Interviewer: The target is an AtzH-like domain-containing protein from Actinoplanes: MDADVIAEVGTAFEAYEKALIRNDVDAIIGFFAGDAVRYGLADMQIGLEEQRRWRLAQPPLPPGRRLKDTIIQAYGPDVAVVNTLFGYPGSEVLGRQSQTWVRLPEGWRIVAAHVSEPRGQPT

The starting nanobody, numbered sequentially along the chain, is: QVQLVESGGGLVQPGGRLRLSCAASGFEFEVSLMQWYRQSPGTERELVAAIFGLFDLTDYGDSVKGRFTISRDNAKTTVYLEMNSLKPEDTATYYCSATDESGKYWGRGTQVTVSS

Predicted complex (target, then binder):
């Protein structure tokens, strides 16, 4: 098998985004490490149980999610960082998603995730 | 059954161009990483270009940047490699590859020969 970290992580990230778009909660949380920390726009989860509970309580994402300027950076054979902008039809605001992926015995997993949106100029 | 069938190889003069095609079937093409690799006799197989399905991120080997372009047509389940400004060093067997959650798949290859 090809050991190209960017290709492997990119494939896993693509599968994660597919699961997110179809709101497949079991598939989504399967991409996270058991102790992963996720900061959402207005929410936070430590570990899979908190994330599962939160996602089951949310409506599906709005349709038309698009990614822009996705960057995958490898740091050795077992660590990668994925950064992307994302948007929805009808909004000019692009969100930001950052994920740290590590190669664990069970496969590539997200250990840290952060989602943000730009705000107005601070004073 | 996964199938990847390359075509478009041939003999071309230095400075010329070719377009390779890879017709794909038997997997979820739209969400699969598609790649072109090449191998010359006595060398290791090397990555030429890569394109992801969901977000169309592309990547290129250093020796082909600016000369080669990868693209995909989801309706035709086909990935392309546009090769411009070809050099004798580009002579190789070119392989199409697909990667998804189930594994990595390879085509049989198509020969490109750049001869002065």
């Amino acid at each position: 098998m090809d050991a190209d970290v960017i290709a492997e992580v990119g494939t896993a990230f693509e599968a994660y985004e597919k699961a997110l778009i179809r709101n497949d909660v079991d598939a989504i949380i399967g991409f996270f490490a058991g102790d992963a920390v996720r900061y959402g726009l207005a929410d936070m989860q430590i570990g899979l149980e908190e994330q599962r509970r939160w996602r089951l309580a949310q409506p599906p994402l709005p349709p038309g999610r698009r990614l822009k300027d996705t960057i995958i950076q490898a740091y050795g054979p077992d660590v990668a960082v994925v950064n992307t902008l994302f948007g929805y039809p009808g909004s000019e605001v692009l969100g930001r998603q950052s994920q740290t992926w590590v190669r664990l015995p069970e496969g590539w997993r997200i250990v840290a995730a952060h989602v943000s949106e730009p705000r107005g100029q601070p004073t | 059954q996964v199938q990847l069938v390359e075509s478009g190889g041939g003999l071309v003069q230095p400075g010329g161009r070719l377009r390779l095609s890879c017709a794909a079937s038997g997997f979820e093409f739209e969400v699969s990483l598609m790649q072109w690799y090449r191998q010359s006799p006595g060398t290791e197989r090397e990555l030429v270009a890569a394109i992801f399905g969901l977000f169309d991120l592309t990547d290129y080997g250093d020796s082909v940047k600016g000369r080669f372009t990868i693209s995909r047509d989801n309706a035709k389940t086909t990935v392309y490699l546009e090769m411009n400004s070809l050099k004798p060093e580009d002579t190789a067997t070119y392989y199409c590859s697909a990667t998804d959650e189930s594994g990595k798949y390879w085509g049989r290859g198509t020969q490109v020969t750049v001869s002065s």

All structures and binding effects here are computed, not measured.

Is predicted binding diminished by F52T, in the binder's CDR2?

Designer: Yes, diminished. Neither the aromatic ring nor the small polar threonine yields a reliable pose, so contacts cannot explain the drop. The starting sequence remains the reference.

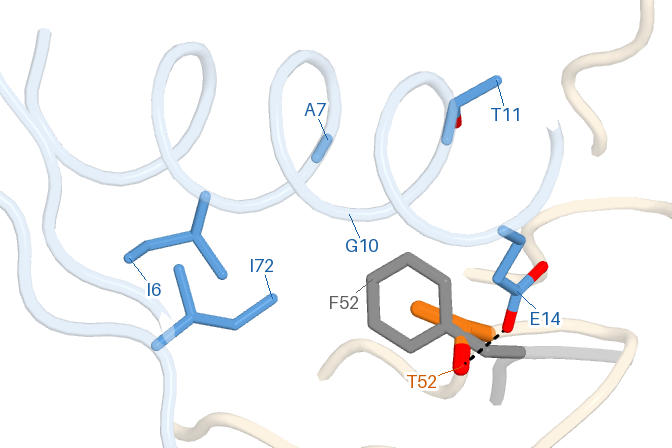
F52T near target A7, G10 and E14, with the old side chain gray, the new one orange and target residues blue. Throughout, dashed lines are the polar contacts of just the one model drawn; the description keeps to bonds found in a majority of the models.

Interviewer: Suppose I introduce E101L in CDR3. What happens to binding?

Designer: Predicted binding increases. Where the glutamate version has no dependable pose, leucine rests against the target's helical A15 and F31. That nonpolar patch probably suits a hydrocarbon side chain better than a charge. This mutant becomes the reference.

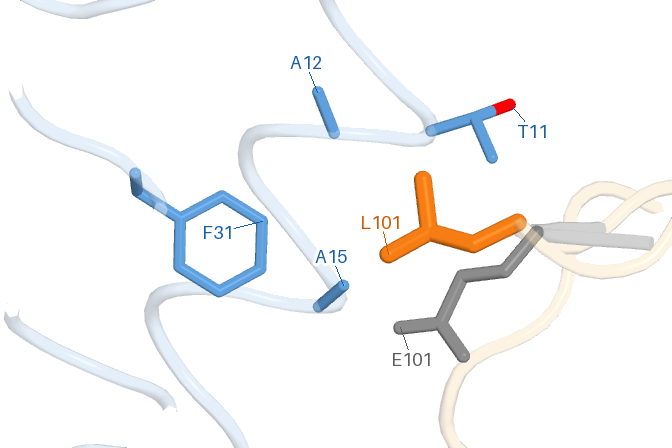
E101L beside target A15 and F31.

Interviewer: Is complex formation favoured or disfavoured by S32R in CDR1 with F52Y and F55T in CDR2?

Designer: Strongly disfavoured in the prediction, with no trustworthy pose left. In the reference, binder S32 grazes target E14, F52 lies against G10 and E14, and F55 covers G10, F13, E14, L67, T70 and I72. Losing that broad nonpolar cover may matter, but the substitutions cannot be separated.

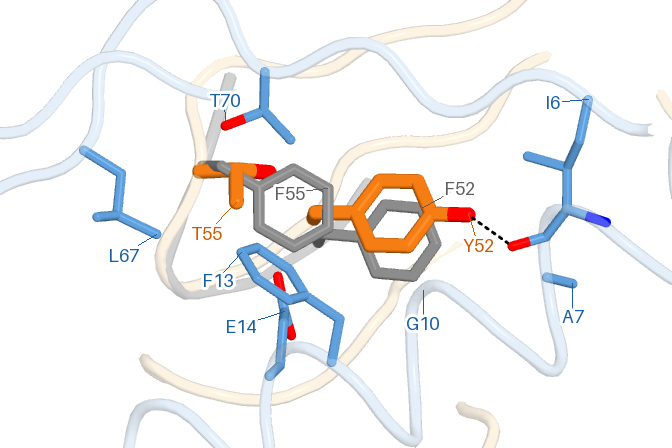
F55T and F52Y near target G10, F13 and E14.

Interviewer: Explain how F55Y alone changes binding.

Designer: It sharply erodes predicted binding, and the pose becomes uncertain. Tyrosine adds only a hydroxyl to the ring lying against target F13, L67 and I72. I infer that this site has little tolerance for the added length or polarity.

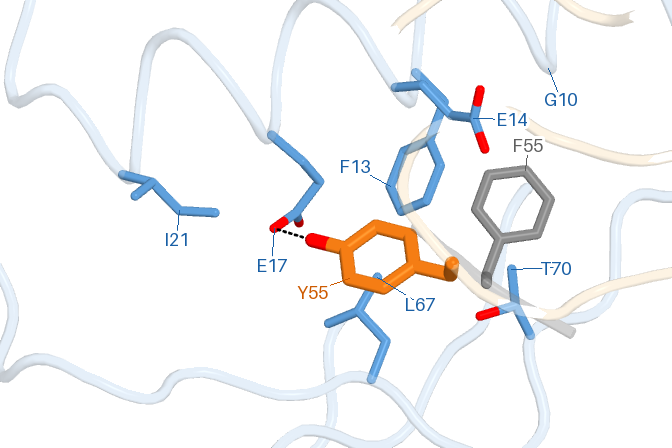
F55Y beside target F13, E14, L67 and T70.

Interviewer: How would you characterise the impact of E28N in CDR1, with G53Y and L54H in CDR2, on the bound state?

Designer: The modelled bound state is greatly destabilised and loses its defined pose. In the reference, binder E28 forms a salt bridge with target K18, the backbones of G53 and L54 hydrogen-bond to target E14, and L54 leans on E14 and E17. Removing the charge or crowding that loop could each contribute.

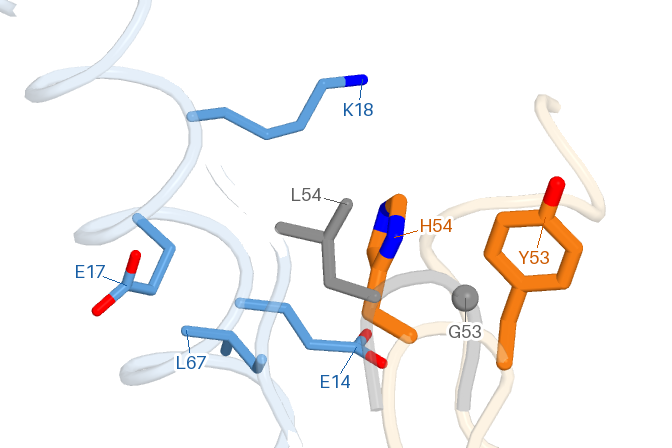
L54H and G53Y near target E14, E17 and K18.

Interviewer: Does E28D make this binder stickier?

Designer: No, it is predicted to be about equally sticky. Glutamate both rests against target K18 and pairs with its charge. The shorter aspartate gives up the packing but forms salt bridges with K18 and R22, apparently an even trade. The reference is unchanged.

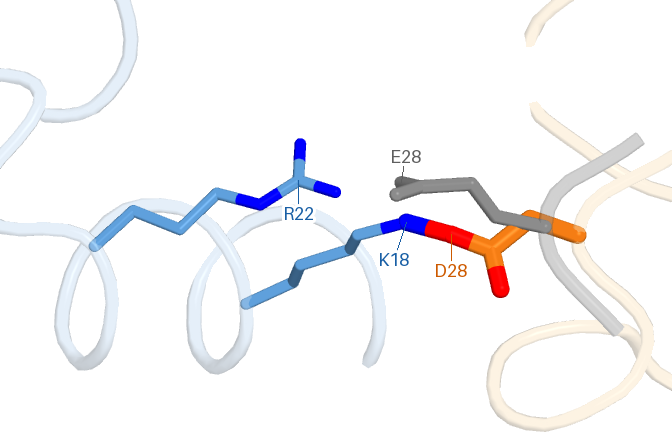
E28D beside target K18 and R22.

Interviewer: Is binding diminished in the mutant with L33A, F55I and T99V, spread across the CDRs?

Designer: No, predicted binding is enhanced. Binder A33 keeps leucine's contact with target A7 and adds a backbone hydrogen bond to T11. I55 covers less than phenylalanine, retaining F13, E14 and T70, but its backbone now bonds to E14. V99 meets A7 and E8 and bonds through its backbone to T11, which threonine only brushed.

Elsewhere, binder E30 gains a salt bridge with target K18, binder F52 reaches target I6 and A7, and binder D56 no longer sits near the like-charged target D69. The smaller side chains may let the loops settle closer to the helix, though no single substitution can claim the gain. This is the new reference.

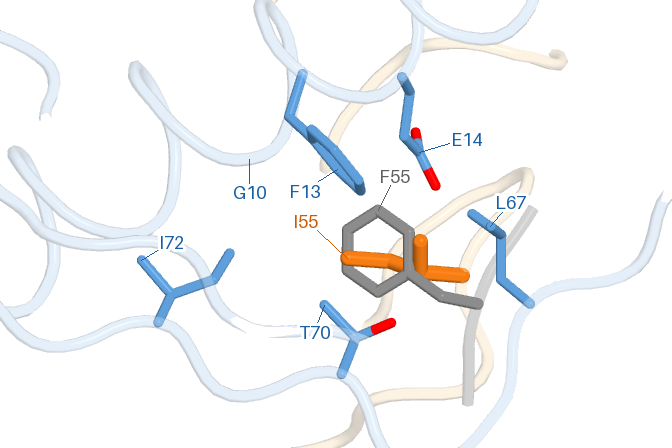
F55I beside target F13, E14 and T70.

Interviewer: If I introduce Q35L in CDR1, what happens to binding?

Designer: Predicted binding decreases. Glutamine lightly touches target A3 and A7, while leucine makes no lasting contact. So small a loss does not readily explain the result.

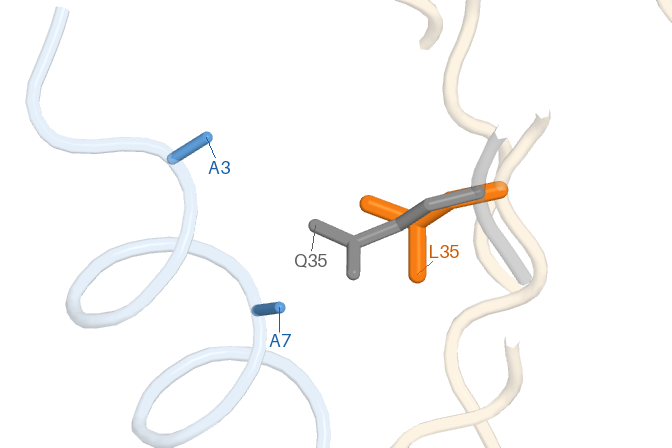
Q35L near target A3 and A7.

Interviewer: Is complex formation favoured by E28D with the CDR2 substitutions G53A and T58K?

Designer: Predicted formation is essentially unaffected. Binder position 28 loses its salt bridge to target K18, A53 keeps the backbone bond to E14, and position 58 has no stable contact either way. Binder V31 gains contact with target A15, and L54 with E17 and L67, perhaps compensating. The reference stands.

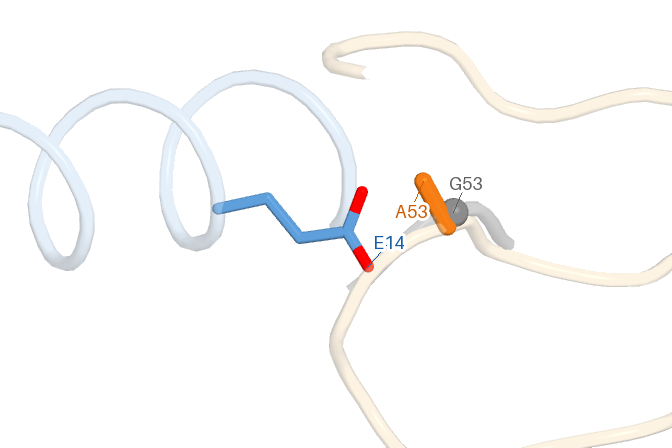
G53A beside target E14.

Interviewer: Briefly, how does D100T in CDR3 change binding?

Designer: It leaves predicted binding about as it is. Aspartate and threonine both just skim target T11, so the charge seems unimportant here. It is not carried forward from this mutant.

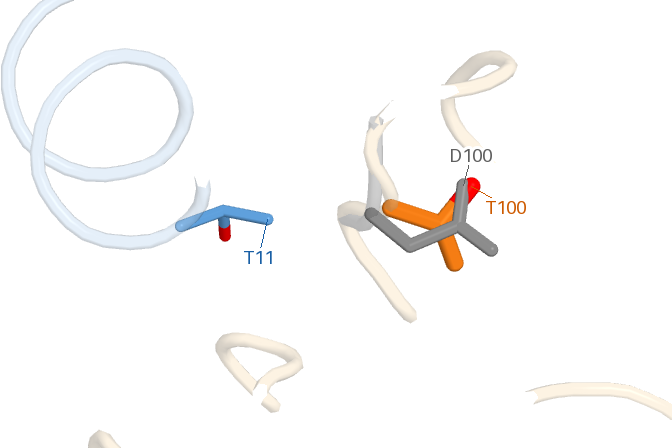
D100T near target T11.

Interviewer: What do G53S, I55A and D100T together do to the bound state?

Designer: They destabilise it in the model. Binder S53 loses the backbone bond to target E14, and A55 gives up both isoleucine's bond to E14 and its packing against F13, E14 and T70. T100 still skims T11 and is neutral alone, so the CDR2 pair is the likelier cause.

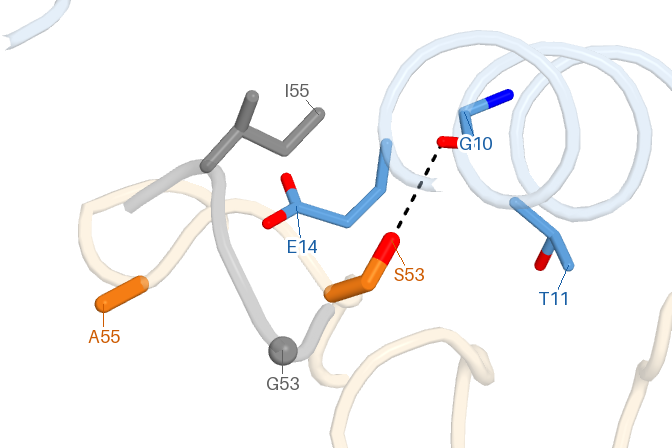
I55A and G53S near target G10, T11 and E14, with the old binder laid onto the new pose.

Interviewer: Do L57T in CDR2, plus D100E and K104Y in CDR3, make the binder stickier?

Designer: No, far less sticky by prediction. Binder L57 lies against target I72, whereas threonine only grazes T70. E100 loses its faint touch on T11, and Y104 exchanges lysine's salt bridge with target D4 for a glancing contact with E8. The pose shifts, and binder E28 and E30 lose their salt bridges to K18. Despite some new contacts from binder V31 and V99, anchors seem to fail at both ends of the helix.

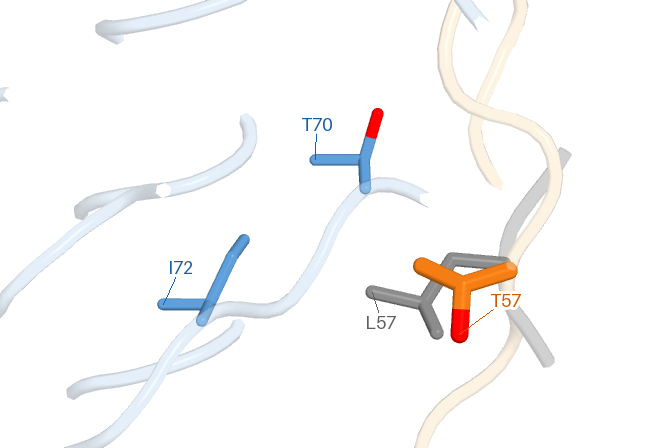
L57T near target T70 and I72.

Interviewer: Is binding diminished by L54A, L57F and D100W?

Designer: Yes, predicted binding is greatly diminished, and no credible pose remains. In the reference, binder L54 engages target E14, L57 meets I72 and D100 brushes T11. The large rings might not fit, or trimming L54 might cost support; this mutant cannot say which.

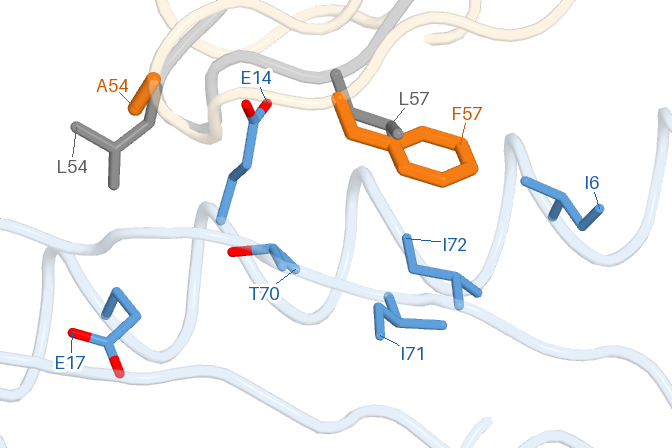
L57F and L54A near target E14, T70 and I72.

Interviewer: Say I introduce E30D in CDR1, along with L57I and D100T. What happens?

Designer: Predicted binding increases. Binder D30 preserves the salt bridge with target K18, and T100 skims T11 as before. I57 keeps leucine's contact with I72 and adds T70, so its branching may fit that surface better, although its effect is not isolated. All three enter the reference.

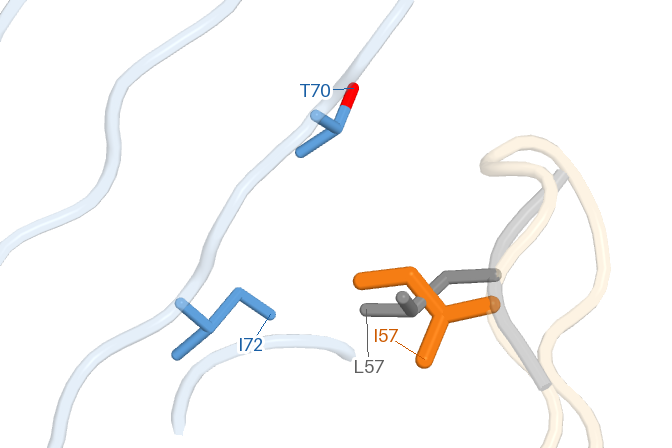
L57I beside target T70 and I72.

Interviewer: Is complex formation favoured or disfavoured by A33T, F52L and L54N?

Designer: Favoured, in the prediction. Binder T33 keeps alanine's packing on target A7 and backbone bond to T11, while its hydroxyl adds hydrogen bonds to T11 and the backbone of A7. L52 retains only G10 from phenylalanine's contacts with I6, A7, G10 and E14. N54 stops packing against E14 but keeps the backbone bond. Binder E28 also settles against target K18, and I55 reaches L67. The new hydrogen bonds plausibly outweigh the lost packing, but credit belongs to the set, which becomes the reference.

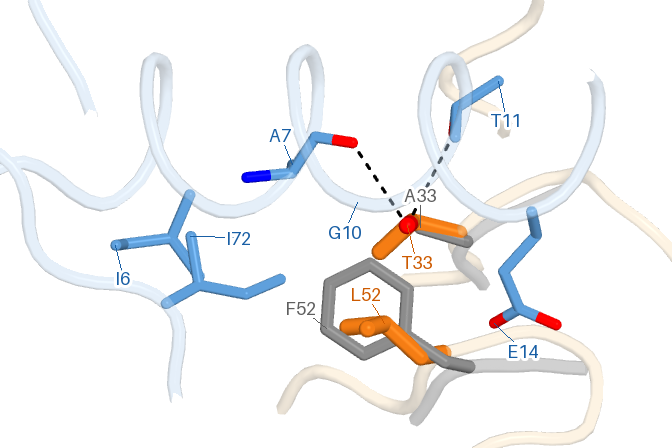
F52L and A33T near target A7, G10 and T11.

Interviewer: Explain how V31G in CDR1, with G53S and D59R in CDR2, changes binding.

Designer: They severely erode predicted binding. Binder V31 nestles against target E14, A15 and K18, while glycine merely brushes T11 and K18. S53 keeps the backbone bond to E14, and R59 reaches target I6, which aspartate did not. New hydrogen bonds form to target K18 and D4, but binder E28 lets go of K18 and L101 loses target F31. Removing valine may loosen this region, though the other substitutions could share the blame.

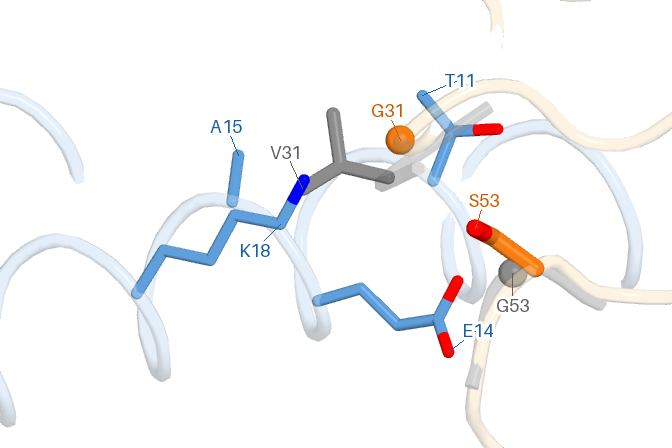
V31G and G53S near target T11, E14, A15 and K18.

Interviewer: How does E28D affect the bound state on this reference?

Designer: The modelled bound state is essentially unaltered. Aspartate loses the packing against target K18 but keeps the salt bridge, so either acid appears to serve. The reference keeps glutamate.

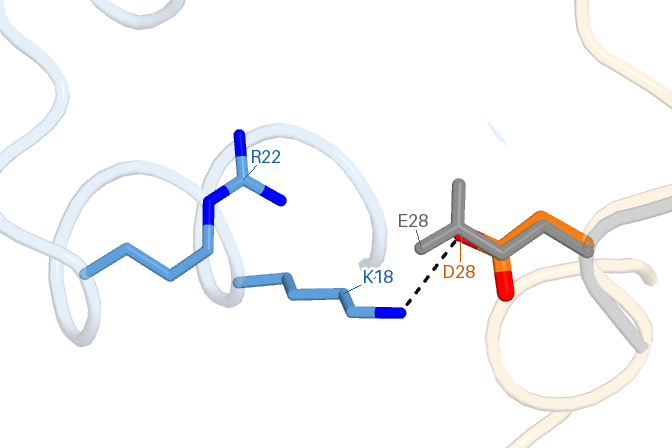
E28D near target K18 and R22.

Interviewer: Do G53S, I55L and T100V make the binder stickier?

Designer: No, it is predicted to be much less sticky. Binder S53 still bonds to target E14, and V100 skims T11 as threonine does. L55 keeps F13, E14 and T70 but loses isoleucine's contact with L67 and its backbone bond to E14. These modest changes do not fully explain so large a fall. Every mutant containing G53S fares worse, but it never appears alone.

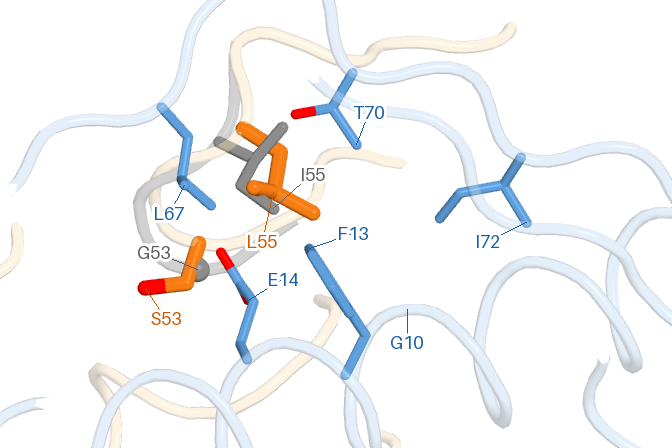
I55L and G53S near target F13, E14, L67 and T70.

Interviewer: Which design is best overall?

Designer: The reference carrying E30D, L33T, F52L, L54N, F55I, L57I, T99V, D100T and E101L. Its predicted binding is far better than the start's, with a confidently modelled interface. Its sequence is: QVQLVESGGGLVQPGGRLRLSCAASGFEFDVSTMQWYRQSPGTERELVAAILGNIDITDYGDSVKGRFTISRDNAKTTVYLEMNSLKPEDTATYYCSAVTLSGKYWGRGTQVTVSS

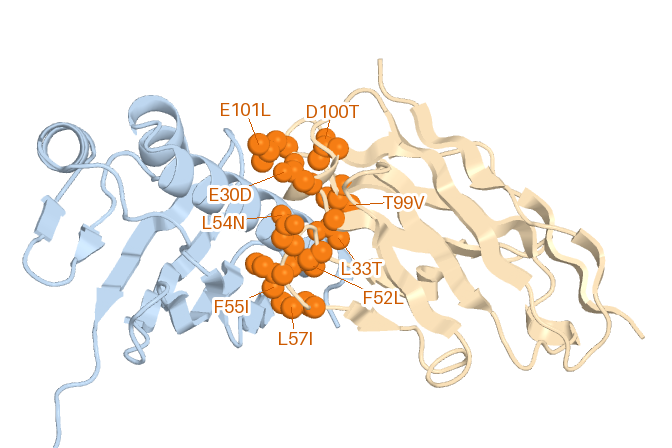
The whole final complex, with the target pale blue, the binder pale orange and side chains that differ from the start as orange spheres.

Interviewer: What does this target want from a binder?

Designer: The predictions favour a close fit along the target helix from D4 to K18. Acids at binder positions 28 and 30 pair with K18, and binder K104 pairs with D4. Between them, binder T33 and the backbone of V99 hydrogen-bond to target T11, while the backbone of binder residues 53 to 55 holds E14.

Aliphatic side chains supply the packing. Binder L101, the only gain from a lone substitution, covers target A15 and F31. Binder V31 lies against E14, A15 and K18, V99 against A7 and E8, I55 against F13, L67 and T70, and I57 against T70 and I72.

The predictions argue against tyrosine at binder position 55, leucine at 35 and glutamate at 101. Less certainly, since the evidence comes from combined substitutions, they discourage shrinking V31 or I55, putting serine or tyrosine at 53, placing threonine or phenylalanine at 57, and removing the charge at 104.